# Mutating a nanobody against a family 2 glycosyl transferase

The target is a family 2 glycosyl transferase from Planctomycetota.

Target sequence: MTPIADLHYAIIVPAWNEEAIIAQTVGQLRTIAENLGRPYELIVVDDASSDRTAEYAVAAGARVVRVEKRQIAAVRNAGGHASTAPYLIFVDADTWLPETVLRHALLELDRGAVGGGSRVAFDGRGGPLSEAFFEAFKVLWYAQELAAGCFIFMRRDAFIALKGFDEQWFAGEEFWMSKALKARGRFAFLSEEVVSSARKQRAGTGPRMMLTLLALTVWFAIGRRKPLQSREKLAFWYDGKREGKPIDLG

Starting nanobody, numbered sequentially along the chain: QVQLQESGGGLVQPGGSLRLSCTASESISSFIFVGWYRQISGKERELVARIKMRSGSTDYSDSVKGRFTITRDNTKNTVYLQMNSLKRGDTAVYYCNALKRTEAGYQEIWGQGTQVTVSS

A model of the two together, with the target as the first chain:
Amino acid sequence: MTPIADLHYAIIVPAWNEEAIIAQTVGQLRTIAENLGRPYELIVVDDASSDRTAEYAVAAGARVVRVEKRQIAAVRNAGGHASTAPYLIFVDADTWLPETVLRHALLELDRGAVGGGSRVAFDGRGGPLSEAFFEAFKVLWYAQELAAGCFIFMRRDAFIALKGFDEQWFAGEEFWMSKALKARGRFAFLSEEVVSSARKQRAGTGPRMMLTLLALTVWFAIGRRKPLQSREKLAFWYDGKREGKPIDLG
Amino acid sequence: QVQLQESGGGLVQPGGSLRLSCTASESISSFIFVGWYRQISGKERELVARIKMRSGSTDYSDSVKGRFTITRDNTKNTVYLQMNSLKRGDTAVYYCNALKRTEAGYQEIWGQGTQVTVSS
Repeated sequence: MTPIADLHYAIIVPAWNEEAIIAQTVGQLRTIAENLGRPYELIVVDDASSDRTAEYAVAAGARVVRVEKRQIAAVRNAGGHASTAPYLIFVDADTWLPETVLRHALLELDRGAVGGGSRVAFDGRGGPLSEAFFEAFKVLWYAQELAAGCFIFMRRDAFIALKGFDEQWFAGEEFWMSKALKARGRFAFLSEEVVSSARKQRAGTGPRMMLTLLALTVWFAIGRRKPLQSREKLAFWYDGKREGKPIDLG
Repeated sequence: QVQLQESGGGLVQPGGSLRLSCTASESISSFIFVGWYRQISGKERELVARIKMRSGSTDYSDSVKGRFTITRDNTKNTVYLQMNSLKRGDTAVYYCNALKRTEAGYQEIWGQGTQVTVSS
């Protein structure tokens, strides 16, 4: 085994108005990373927060990169480009990452995986409709071994070669990244779980977003057989916003 | 500060059974999960079993599936691990583990550990 003993990784946390939780998230991530004993850096990408998110992230020991993107794919990309570490670990601010999962992710990258993800347990604060939707959605994602946006990891050279997350997608960016990584090499879908909060999803996920995710899931299944349809639906979303008739996809 | 108290460890012969208990210092119904990890000498700590408090759903590692059963008693704030058909390879320190939501995010809590030894 080549002693690329200087293998290290970056933990990248996108954040917008997370002052209530960011200090603990950073502290917990630092604790598990220190227990692993590998050189790392922890980057919080602050997307123009109006609260004290950036201040608290710095105080907790994160390196802060400030952006104004208002789009999760672009925020994650800024974090990925801010690091030169050979492995990139993307973790949302409202996600609890067990030490065992981080250890396993790094092990799979050491073994040649180009990237991967894990299962997700939700903390159960969603409404009945939201909970039912996400449970069904998880079945679909697990069946295809696709990373959830709240936890996805990859080699930096793959991130660069793929030009990061596709910023044209407002939702499902992790789905496209997972497929792109799978096309490039071995994708490690871990059987362990991370825990994610429904709080942010509820605040930003209304019936429109759920219908949009469902529609994307259906069209992606069709687009797997008919790619042209997916492109046309994307163009429709962009073009429609300029007419006098609003487009409401839910 | 939430505390977890384990009990029920000990020495048992192969094929035997033990029941571990984990009692929390506050209501377990508000936790996200309670479960058990173990550390076999010379190895990394590994998940054994976990029960999610809201749904009651359970997860088991492949090495214990079918032999171990995790259950709960919310009125006693206690989670049990029934360990049947024990093998020498189950010898480890067993840790109770829980995850609780807080205003600041999540708090992971660990018990002190209880030794289980399977030996003839």

All structures and effects on binding described here are computed predictions, not laboratory measurements.

## D to V at position 59, E to D at position 108

What happens when the binder loses one acidic side chain and shortens another?

Result: The modelled interface deteriorates sharply, and the starting design stays. V59 removes a negative charge near target E193, but D108 mostly loses the packing E108 had against target W96. That loss may outweigh the relief, though neither mutation is tested alone.

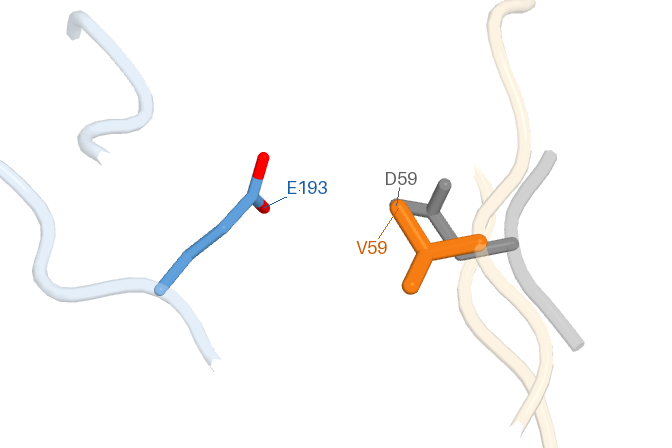
D to V at position 59 near target E193, with the old side chain gray, the new one orange and target residues blue. Only one of the repeated predictions is pictured each time, with dashes for its possible hydrogen bonds; a bond that most other predictions lack is treated as absent in the text.

## A to S at position 104, Q to H at position 107

How do serine and histidine fare in the binder's CDR3 loop?

Result: Predicted affinity increases, and both mutations are kept. Q107 only grazed target Q28, whereas H107 packs against target Q24 and hydrogen bonds to it. S104 meets Q24 more lightly than alanine did. The histidine contact is a plausible cause, but the credit belongs to the pair.

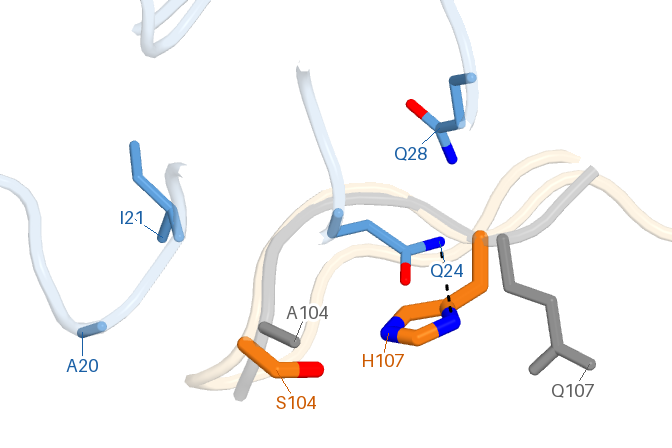
A to S at position 104 and Q to H at position 107, with target A20, I21, Q24 and Q28.

## R to S at position 54

What does a small, neutral residue do here in CDR2?

Result: The modelled interface improves, and S54 is carried forward. Arginine's packing against target G124 gives way to light contacts, while binder K52 gains a hydrogen bond to the backbone of target F122. The smaller residue may let the loop settle differently.

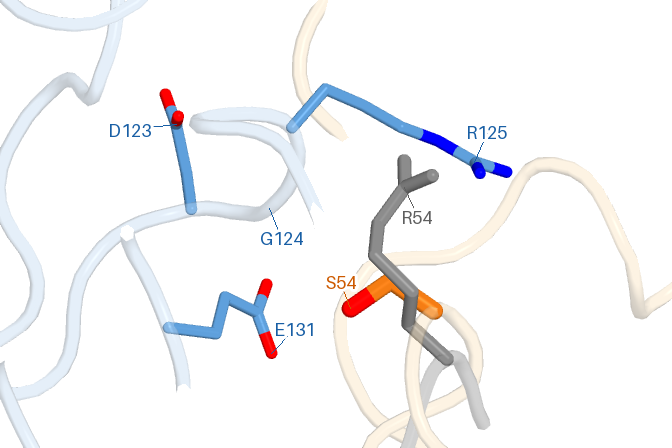
R to S at position 54, with target D123, G124, R125 and E131.

## S to L at position 54, H to L at position 107

What if both positions carry leucine?

Result: The calculation disfavors this variant against the best design so far. L54 rests more closely on target G124 and R125, but L107 gives up histidine's packing against target Q24. Binder K52 also loses its backbone bond to target F122. Neither leucine is kept.

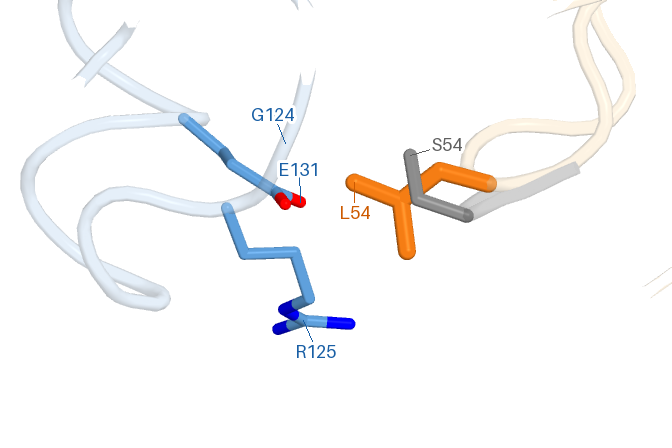
S to L at position 54, with target G124, R125 and E131.

## K to Y at position 52, S to K at position 55

How does CDR2 respond to a tyrosine and a relocated lysine?

Result: Predicted affinity increases, making this the best design so far. K52 bonded to the backbone of target F122 and paired with target E131; Y52 instead packs against target A121 and E193, hydrogen bonding to the latter. K55 lies along E131, which serine only brushed, and forms a salt bridge with target E135. Binder Y37 and L47 also engage target E192. Together, a hydrogen-bonding ring and a long positive side chain appear to suit this acidic patch.

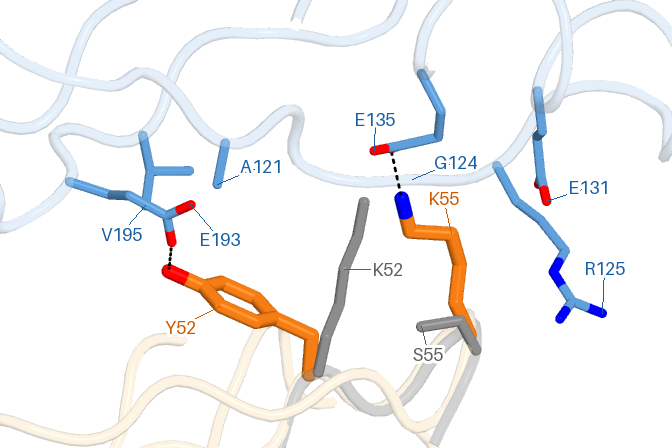
K to Y at position 52 and S to K at position 55, with target A121, E131, E135 and E193.

## F to Y at position 33

What does a hydroxyl on this CDR1 ring change?

Result: The modelled interface deteriorates, so F33 stays. Tyrosine exchanges packing against target W96 for a hydrogen bond, and binder Y37, L47 and R50 lose contacts with target E192. The new bond apparently does not repay those losses.

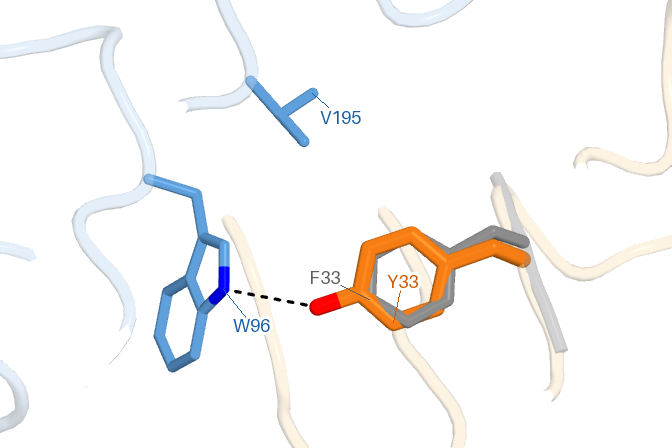
F to Y at position 33, with target W96 and V195.

## I to V at position 32

Does trimming one carbon matter here?

Result: Predicted affinity is about the same, and I32 is retained. Both side chains sit against target D123, suggesting the extra carbon adds little.

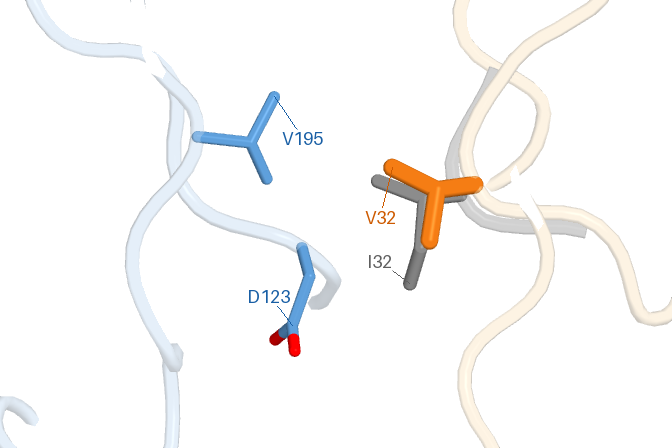
I to V at position 32, with target D123 and V195.

## K to R at position 55

How does arginine compare with lysine?

Result: The calculation has no clear preference, and K55 stays. Arginine keeps the packing against target E131 but loses the salt bridge with target E135, so that particular pairing seems dispensable.

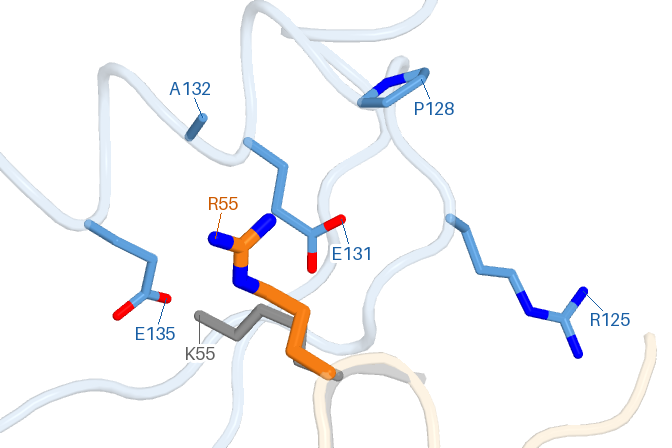
K to R at position 55, with target R125, E131 and E135.

## E to V at position 103

What follows from removing this CDR3 charge?

Result: The modelled interface fares about equally, and E103 remains. Either residue only skims target A20 and I21, which may explain the indifference.

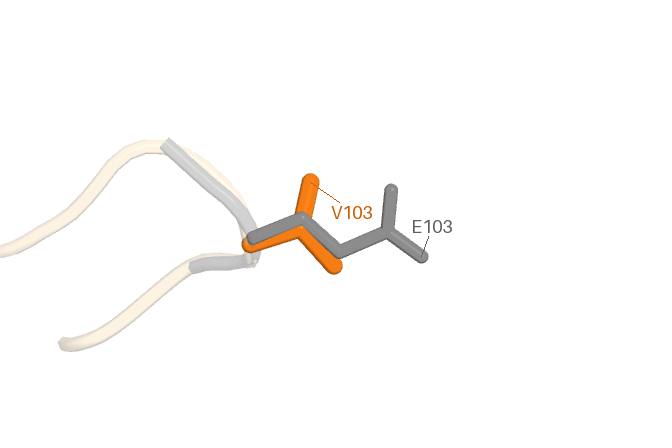
E to V at position 103, with no target residue near enough to draw.

## F to M at position 33

How does a flexible hydrophobic chain compare with the ring?

Result: Predicted affinity decreases, and the mutation is dropped. Methionine still packs against target W96 but no longer against target V195. As with tyrosine, binder Y37, L47 and R50 lose contacts with target E192, suggesting that phenylalanine helps seat the wider binding face.

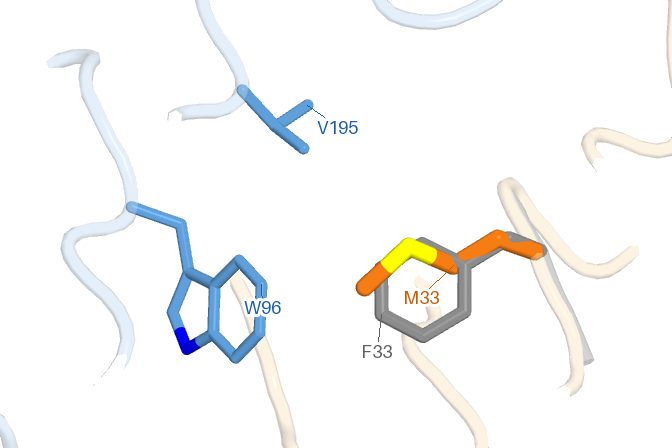
F to M at position 33, with target W96 and V195.

## S to T at position 104, Y to K at position 106

What happens with threonine and lysine in CDR3?

Result: Predicted affinity is essentially unchanged, and neither is adopted. T104 stays peripheral, like serine. K106 preserves tyrosine's packing against target W96, D123 and V195, and replaces its hydrogen bond to D123 with a salt bridge. It bonds to the target backbone at D94 instead of S196 and S197. A long chain with a charged tip seems able to stand in for tyrosine.

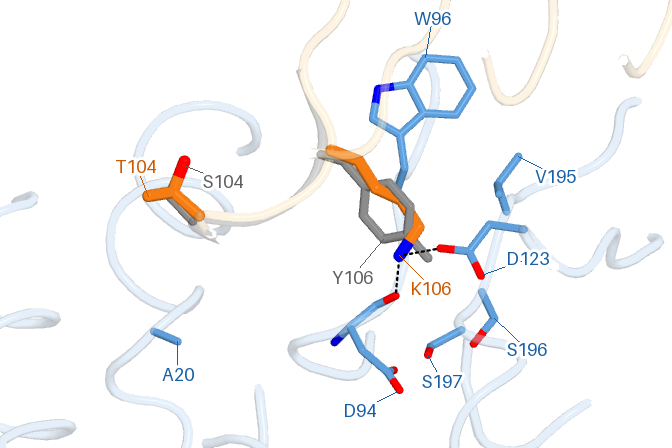
Y to K at position 106 and S to T at position 104, with target D94, W96, D123 and V195.

## S to V at position 104, Y to I at position 106

What about branched hydrophobic residues at the same positions?

Result: The calculation strongly disfavors the variant, which is discarded. Its placement is too uncertain to read contacts from. Isoleucine cannot make tyrosine's side-chain hydrogen bonds, such as the one to target D123, but valine may share the blame.

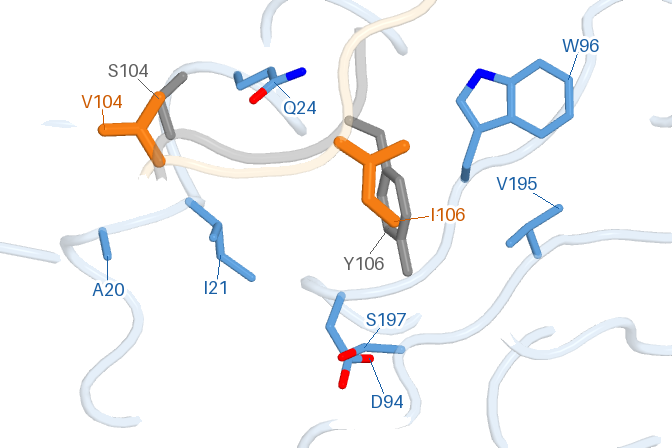
Y to I at position 106 and S to V at position 104, with target Q24, D94, W96 and V195.

## R to K at position 50, K to R at position 55

What if these two positive residues trade places?

Result: Predicted affinity holds roughly steady, and the best design so far stands. K50 keeps the salt bridge with target E192, while R55 pairs with target E131 instead of E135. Either positive side chain appears acceptable at each site.

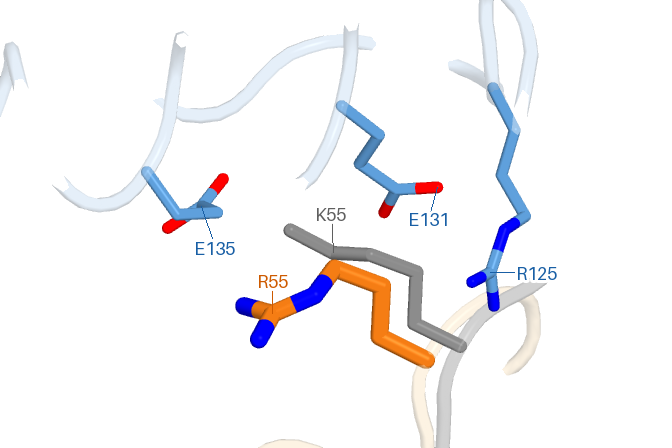
K to R at position 55, with target R125, E131 and E135.

## G to R at position 105

What does a long side chain do in place of glycine?

Result: The modelled interface deteriorates greatly, so G105 stays. Arginine packs against target Q24, which glycine hardly met, but binder H107 loses its own packing there, and binder Y106 loses contacts with target T95 and S197. Glycine's small size or backbone freedom may let those neighbors fit.

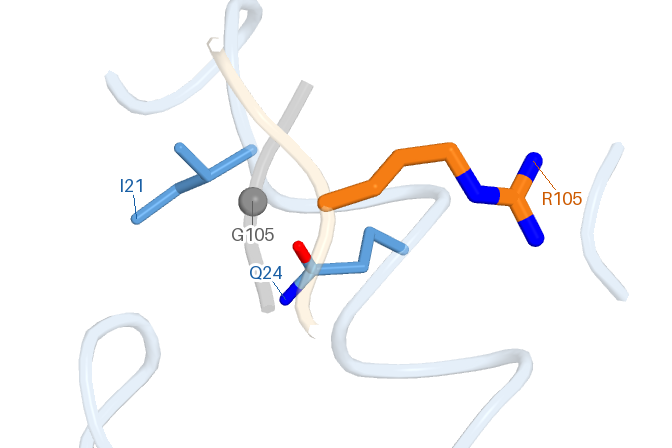
G to R at position 105, with target I21 and Q24.

## S to G at position 54, L to F at position 99

How does shrinking one residue while enlarging another turn out?

Result: Predicted affinity decreases steeply, and both mutations are dropped. Previously, the S54 backbone bonded to target R125, and L99 nestled against target W96 and V195. The variant has no reliable bound arrangement, so crowding by phenylalanine or loosening by glycine remain guesses.

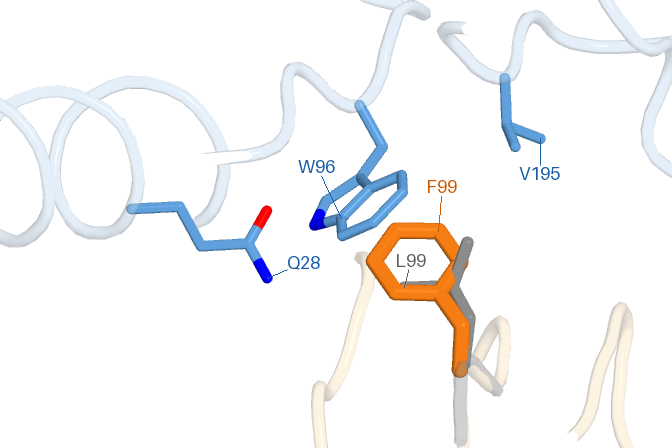
L to F at position 99, laid onto the earlier design's pose, with target Q28, W96 and V195.

## Y to V at position 52

What happens when valine replaces this tyrosine?

Result: The variant is heavily disfavored by the calculation, and Y52 remains. Tyrosine engaged target A121 and E193, whereas valine makes no lasting target contact, probably because it is too short. Binder F33 and Y37 lose contacts as well.

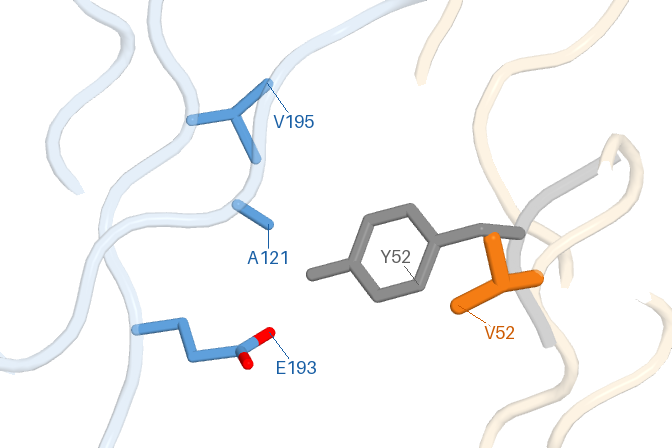
Y to V at position 52, with target A121, E193 and V195.

## The final design

The overall best design carries Y52, S54, K55, S104 and H107. The calculation strongly favors it over the start and predicts its interface with confidence.

Final sequence: QVQLQESGGGLVQPGGSLRLSCTASESISSFIFVGWYRQISGKERELVARIYMSKGSTDYSDSVKGRFTITRDNTKNTVYLQMNSLKRGDTAVYYCNALKRTESGYHEIWGQGTQVTVSS

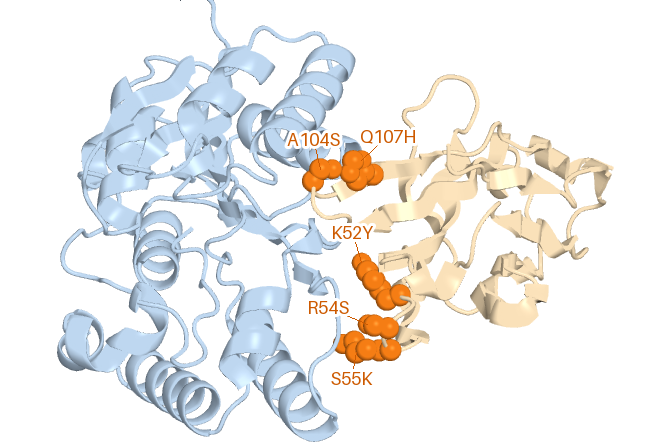
The whole final complex, with the target pale blue, the binder pale orange and side chains that differ from the start as orange spheres.

## What does this target want from a binder?

Around target W96 and V195, the predictions favor packing by binder F33, L99 and Y106, with E108 alongside. Position 33 prefers phenylalanine to tyrosine or methionine. Position 106 appears to need reach and a polar tip toward target D123, which tyrosine and lysine both offer.

Along the acidic target residues E131, E135, E192 and E193, they favor tyrosine at binder position 52 and accept either lysine or arginine at 50 and 55. Serine is preferred to arginine at 54. The binder's framework contributes too, with Y37 and L47 on target E192 and E44 paired with target R103. Near target Q24, the favored binder combination is S104, G105 and H107.

Binder positions 32 and 103 tolerate valine. The predictions argue against valine at 52 and a bulky arginine at 105. They also disfavor V59 with D108, L54 with L107, V104 with I106, and G54 with F99, although these are judged only as pairs.